Reading substitutions in a nanobody against ribosomal protein uS9

The target is the bacterial small ribosomal subunit protein uS9.

Target sequence: MSKSGVKGINLGMGTGRRKSSVARIYIREGKGDIKINGKDFDSYIQLEKFRTIALSPLVLTKTLGKYDLYINVYGGGISGQAGAIRHGVARALLDLDEEYKIVLKSNGFLTRDPRRVERKKSGRKKARKSFQFSKR

Starting nanobody sequence: EVQLVESGGGVVQPGRSLRLSCAASGFTVRINAMSWVRQAPGKGLEWIGDIFGDIYTDYNPSLKSLVTISRDDSTNTLYLQMNSLRAEDTAIYYCAKSKGFGIEHIDLWGKGTLVTVSS

Nothing here is measured in a laboratory; every structure and every effect on binding is a model's prediction.

Q: Should I prioritize a binder with methionine in place of Phe52 and valine in place of Tyr56?

A: No, predicted binding falls. Both substitutions remove aromatic rings from the binder's CDR2 loop. Neither this mutant nor the start can be placed reliably on the target, so contacts cannot explain the drop. The start remains the parent sequence, on which the next mutant is built.

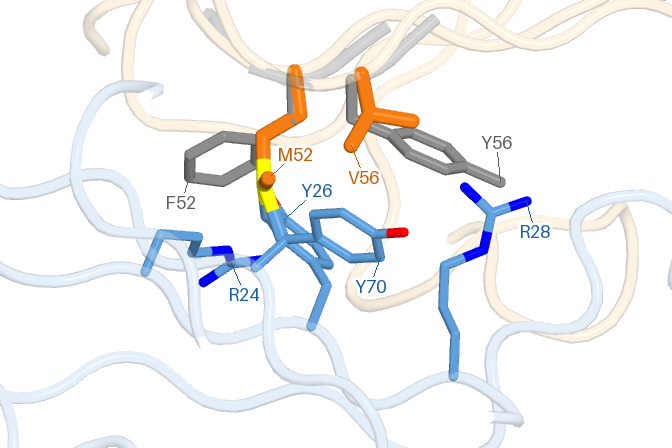
Methionine in place of Phe52 and valine in place of Tyr56 near target Arg24, Tyr26, Arg28 and Tyr70, with old side chains gray, new ones orange and target residues blue. Throughout, dashed lines are the polar contacts of just the one model drawn; a bond that most other predictions lack is treated as absent in the text.

Q: Does putting tyrosine in place of the binder's Asn32 and leucine in place of Ala33 sacrifice binding strength?

A: No, predicted strength improves greatly. With these CDR1 substitutions the binder settles into a defined position. Tyr32 rests against target Arg51, while Leu33 makes no consistent contact, though a larger nonpolar side chain could support the binding loops. This mutant alone cannot tell us which matters more. Both enter the parent sequence.

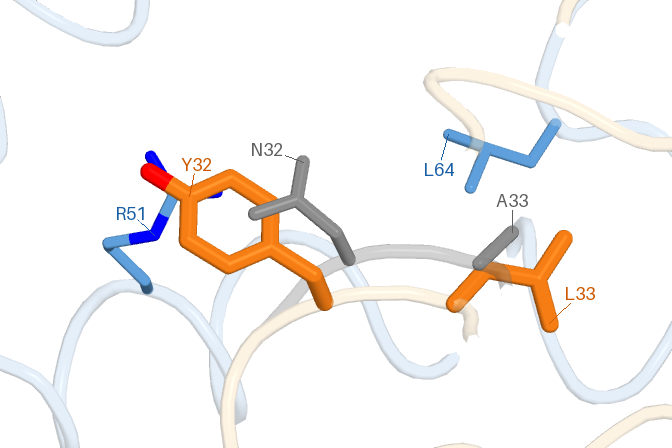
Tyrosine in place of Asn32 and leucine in place of Ala33, with target Arg51 and Leu64.

Q: Is a binder with tryptophan in place of Phe52 and isoleucine in place of Tyr56 predicted to improve on the parent sequence?

A: No, it is a large step backward. Trp52 touches the same target residues as phenylalanine: Thr52, Leu55 and Val59. Ile56 keeps target Val59 but loses Leu60 and Lys62, while binder Ile55 shifts from target Ser56 to Leu60. Losing the broad ring at position 56 may be costly, although tryptophan's bulk could also contribute.

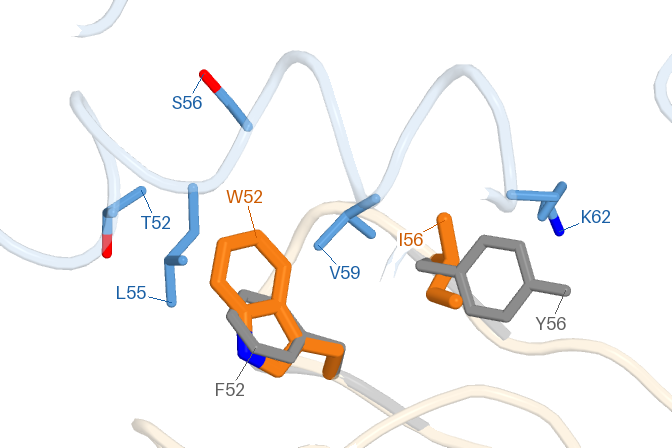
Tryptophan in place of Phe52 and isoleucine in place of Tyr56, with target Thr52, Leu55, Ser56, Val59 and Lys62.

Q: Would a binder with tyrosine in place of Ile31 bind less well than the parent sequence?

A: No, it is predicted to bind better. In CDR1, isoleucine lies against target Glu48 and Arg51, whereas tyrosine spans Glu48, Lys49 and Thr52 and makes a backbone hydrogen bond to that threonine. Binder Thr28 and Tyr32 gain hydrogen bonds to target Glu48, although binder Phe52 loses target Leu55. The larger ring seems to seat the loop better along this helix, and Tyr31 is carried forward.

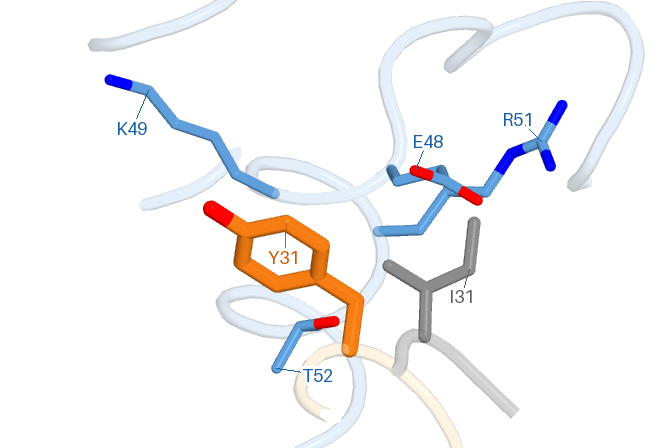
Tyrosine in place of Ile31, with target Glu48, Lys49, Arg51 and Thr52.

Q: Is phenylalanine in place of the binder's Tyr32, with arginine in place of His105, an upgrade?

A: No, it is predicted to be a severe downgrade. Phe32 still touches target Glu48 but has no hydroxyl, and the hydrogen bond disappears. In CDR3, Arg105 stays against target Gly65 but bonds to the backbone of target Lys31, where histidine bonds to that of Gly65. Either change could be responsible.

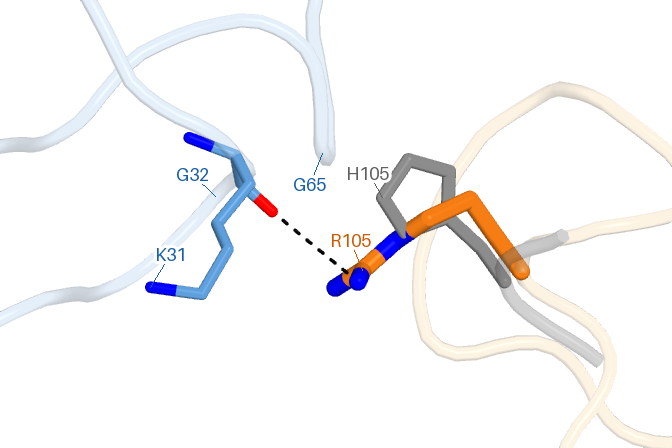
Arginine in place of His105, with target Lys31, Gly32 and Gly65.

Q: Is a binder with tyrosine in place of Gly100 and glutamine in place of Phe101 predicted to bind more strongly?

A: No, it appears to bind more weakly. In CDR3, Tyr100 covers target Leu64 and Gly65, which glycine only grazes. Gln101 hydrogen-bonds to the backbone of target Val59 but gives up phenylalanine's packing against Val59 and Leu64 and its backbone pairing with Leu64. Binder Thr28 also loses its bonds to target Glu48, and binder Lys99 its salt bridge to target Asp42. These losses apparently outweigh the gains.

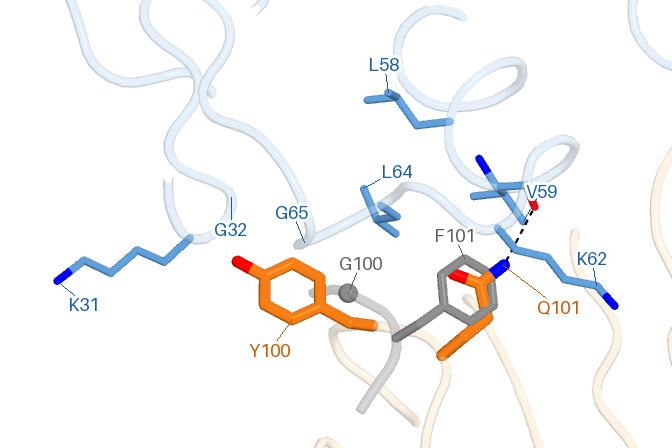
Tyrosine in place of Gly100 and glutamine in place of Phe101, with target Val59, Lys62, Leu64 and Gly65.

Q: Should I prioritize a binder with arginine in place of Ile55 and tyrosine in place of Phe101?

A: No, predicted binding falls sharply. Ile55 in CDR2 sits against target Ser56 and Leu60, whereas the charged arginine finds no lasting partner. Tyr101 keeps phenylalanine's contacts and adds a hydrogen bond to the backbone of target Val59. Elsewhere, binder Tyr56 loses target Lys62 and the Lys99 salt bridge breaks. The two substitutions cannot be judged separately here.

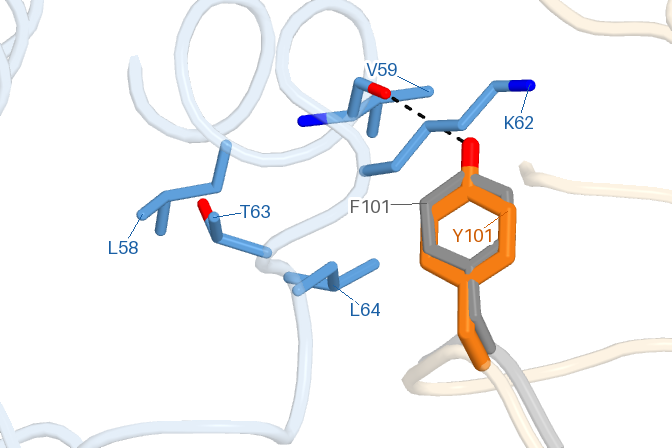
Tyrosine in place of Phe101, with target Leu58, Val59, Lys62, Thr63 and Leu64.

Q: Does serine in place of the binder's Leu33 sacrifice binding strength?

A: Yes, a great deal of predicted strength is lost. Leu33 only brushes target Val59 and Leu64, yet with a small polar serine the binder no longer docks reliably. Such light contact hardly explains the effect, so leucine may act by bracing the neighbouring loops.

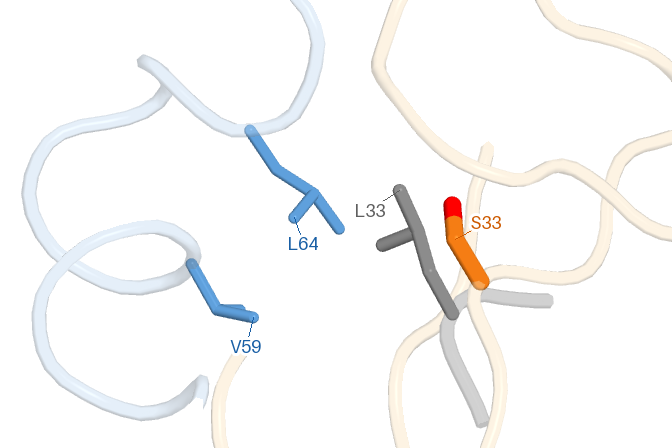
Serine in place of Leu33, with target Val59 and Leu64.

Q: Is a binder with tyrosine in place of Phe52 and leucine in place of Ile103 predicted to be an improvement?

A: No, it is roughly equal. Tyr52 keeps the ring against target Thr52 and Val59 and adds a hydrogen bond to the Thr52 backbone, while the binder's Lys99 salt bridge is lost. Neither residue at CDR3 position 103 engages the target consistently. Gain and loss may cancel, and the parent sequence stands.

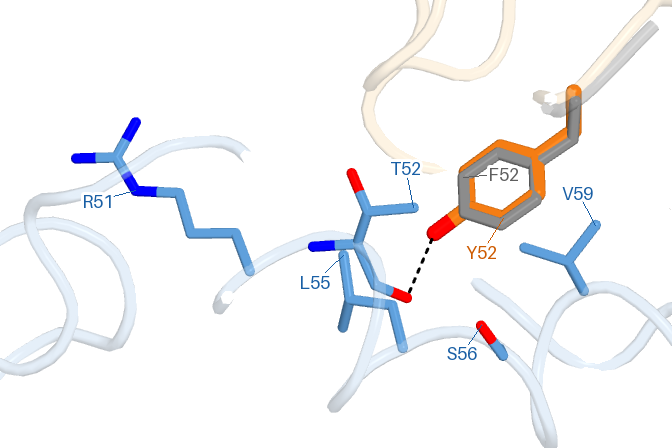
Tyrosine in place of Phe52, with target Arg51, Thr52, Leu55, Ser56 and Val59.

Q: Would a binder with glycine in place of Phe52 bind less well?

A: Yes, it is expected to bind less well. Without a side chain, this position loses target Thr52 and scarcely reaches Val59. Binder Tyr56 also loses target Leu60, and Lys99 its salt bridge. The ring probably fills space against the helix and steadies nearby contacts.

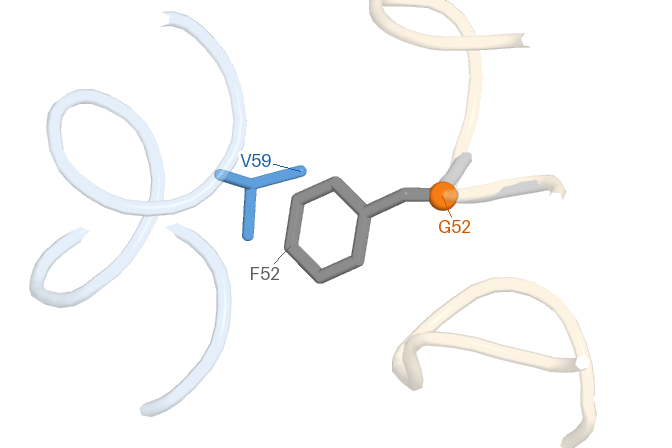
Glycine in place of Phe52, with target Val59.

Q: Is proline in place of the binder's Tyr32, with valine in place of Ile55, an upgrade?

A: No, the prediction is more of a sidegrade. Pro32 gives up tyrosine's hydrogen bond and packing with target Glu48 and just grazes Thr52. The shorter Val55 loses target Ser56 and only skims Leu60. Those contacts seem dispensable, which casts suspicion on Arg105 in its earlier pairing with Phe32. The parent sequence is unchanged.

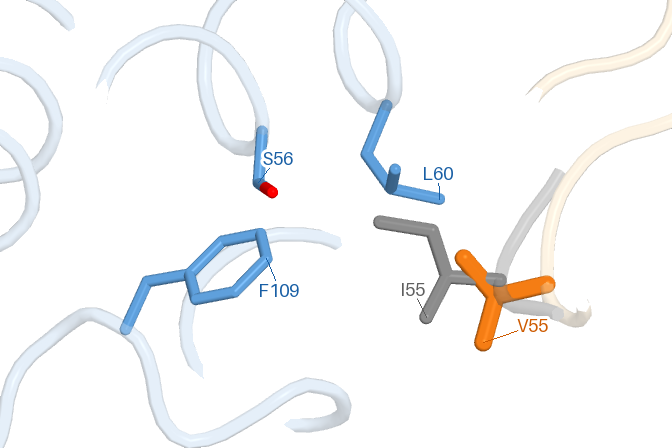
Valine in place of Ile55, with target Ser56, Leu60 and Phe109.

Q: Is a binder with glutamine in place of Ile55 and tryptophan in place of Asp58 predicted to bind more strongly?

A: No, it appears weaker. Polar Gln55 lets go of target Ser56 and Leu60. Trp58, also in CDR2, lies against target Leu60 and Lys62 but cannot form aspartate's salt bridge with that lysine. Binder Tyr56 trades target Val59 and Lys62 for a hydrogen bond to Asn107. The lost charge pair and the disturbed packing are both plausible causes.

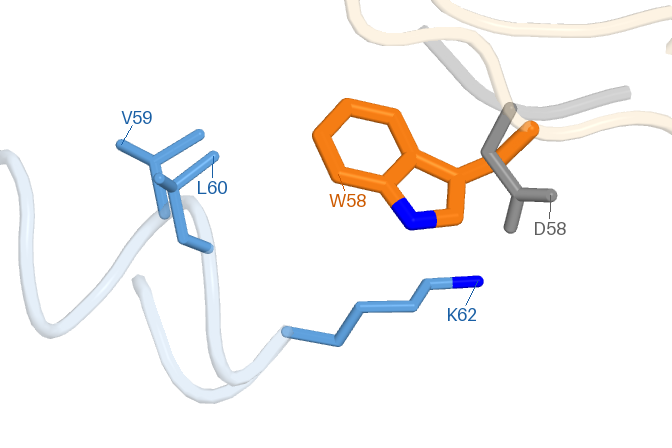
Tryptophan in place of Asp58, with target Val59, Leu60 and Lys62.

Q: Should I prioritize a binder with leucine in place of Ile55 and tyrosine in place of Phe101?

A: No, predicted binding drops steeply. Leu55 preserves contact with target Ser56 and Leu60, and Tyr101 again keeps phenylalanine's contacts while bonding to the backbone of target Val59. Only the binder's Lys99 salt bridge is lost, which an earlier mutant tolerates, so the contacts explain little. Tyr101, shared with the Arg55 mutant, is the likelier cause.

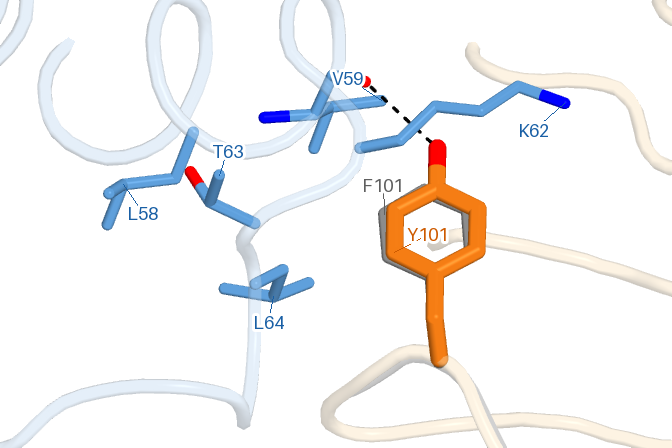
Tyrosine in place of Phe101, with target Leu58, Val59, Lys62, Thr63 and Leu64.

Q: Does putting asparagine in place of the binder's Tyr32 and phenylalanine in place of Tyr56 sacrifice binding strength?

A: No, predicted strength improves. Asn32, the starting residue, still hydrogen-bonds to target Glu48. Phe56 covers target Val59, Leu60 and Lys62 as tyrosine does, and this largely nonpolar patch may prefer a ring without a hydroxyl, though neither substitution is tested alone. Both join the parent sequence. That Tyr32 can go also points to Leu33 as the source of the early gain.

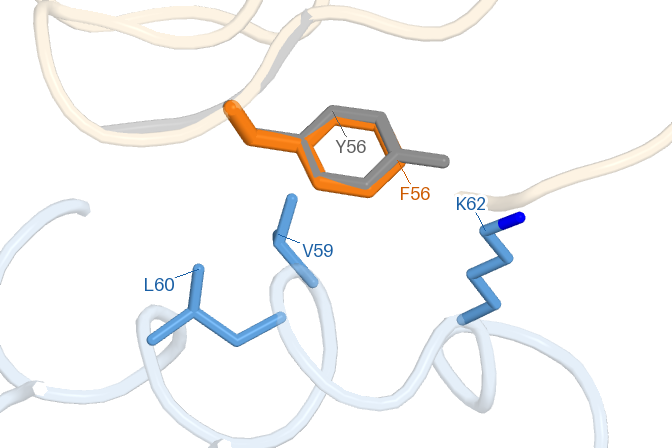
Phenylalanine in place of Tyr56, with target Val59, Leu60 and Lys62.

Q: Is glutamine in place of the binder's Phe56 predicted to improve on the parent sequence?

A: No, it is a step backward. Glutamine touches target Val59 and hydrogen-bonds to its backbone, but loses Leu60 and Lys62. A polar bond apparently cannot replace the ring's broad coverage.

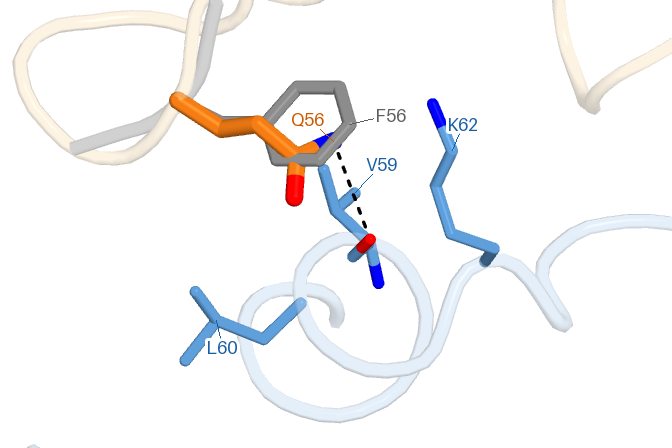
Glutamine in place of Phe56, with target Val59, Leu60 and Lys62.

Q: Would a binder with only tyrosine in place of Phe101 bind less well than the parent sequence?

A: Yes, it is predicted to bind far less well. Tyr101 keeps target Lys62 and the backbone pairing with Leu64, but loses its packing against Val59 and Leu64, and the binder shifts on the target. The added hydroxyl is the only difference, suggesting that this site has little tolerance for extra size or polarity at the ring's tip.

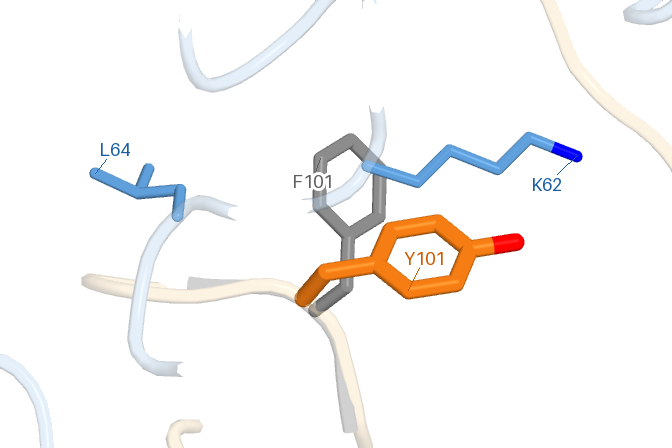
Tyrosine in place of Phe101, with target Lys62 and Leu64.

The best design is predicted to bind far better than the start, from which it differs by tyrosine in place of Ile31, leucine in place of Ala33 and phenylalanine in place of Tyr56.

Final sequence: EVQLVESGGGVVQPGRSLRLSCAASGFTVRYNLMSWVRQAPGKGLEWIGDIFGDIFTDYNPSLKSLVTISRDDSTNTLYLQMNSLRAEDTAIYYCAKSKGFGIEHIDLWGKGTLVTVSS

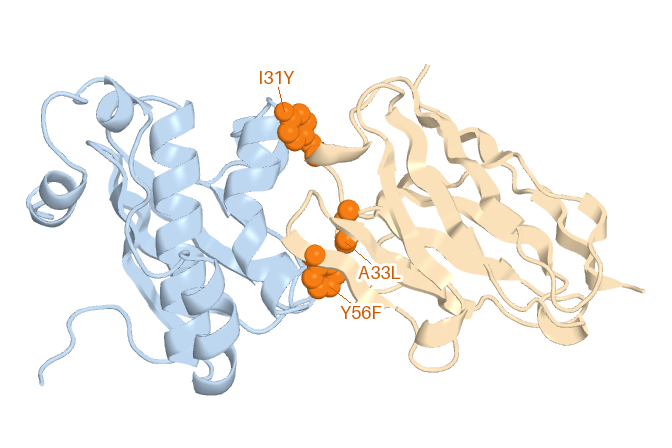
The final complex, with the target pale blue, the binder pale orange and the side chains that differ from the start as orange spheres.

The predictions favor a binder that covers the target's Val59, Leu60, Lys62 and Leu64 with nonpolar rings: phenylalanine at binder positions 56 and 101, supported by phenylalanine or tyrosine at 52. In CDR1 they favor Tyr31 along target Glu48, Lys49 and Thr52, and Leu33 despite its slight contact, while position 32 is more permissive. On the weaker evidence of paired substitutions, they also favor keeping a branched nonpolar residue at binder position 55, Asp58 opposite target Lys62, and His105 against target Gly65. They argue against tyrosine at binder position 101, serine at 33 and removing the rings at 52 or 56, and against trading nonpolar packing for an extra hydrogen bond.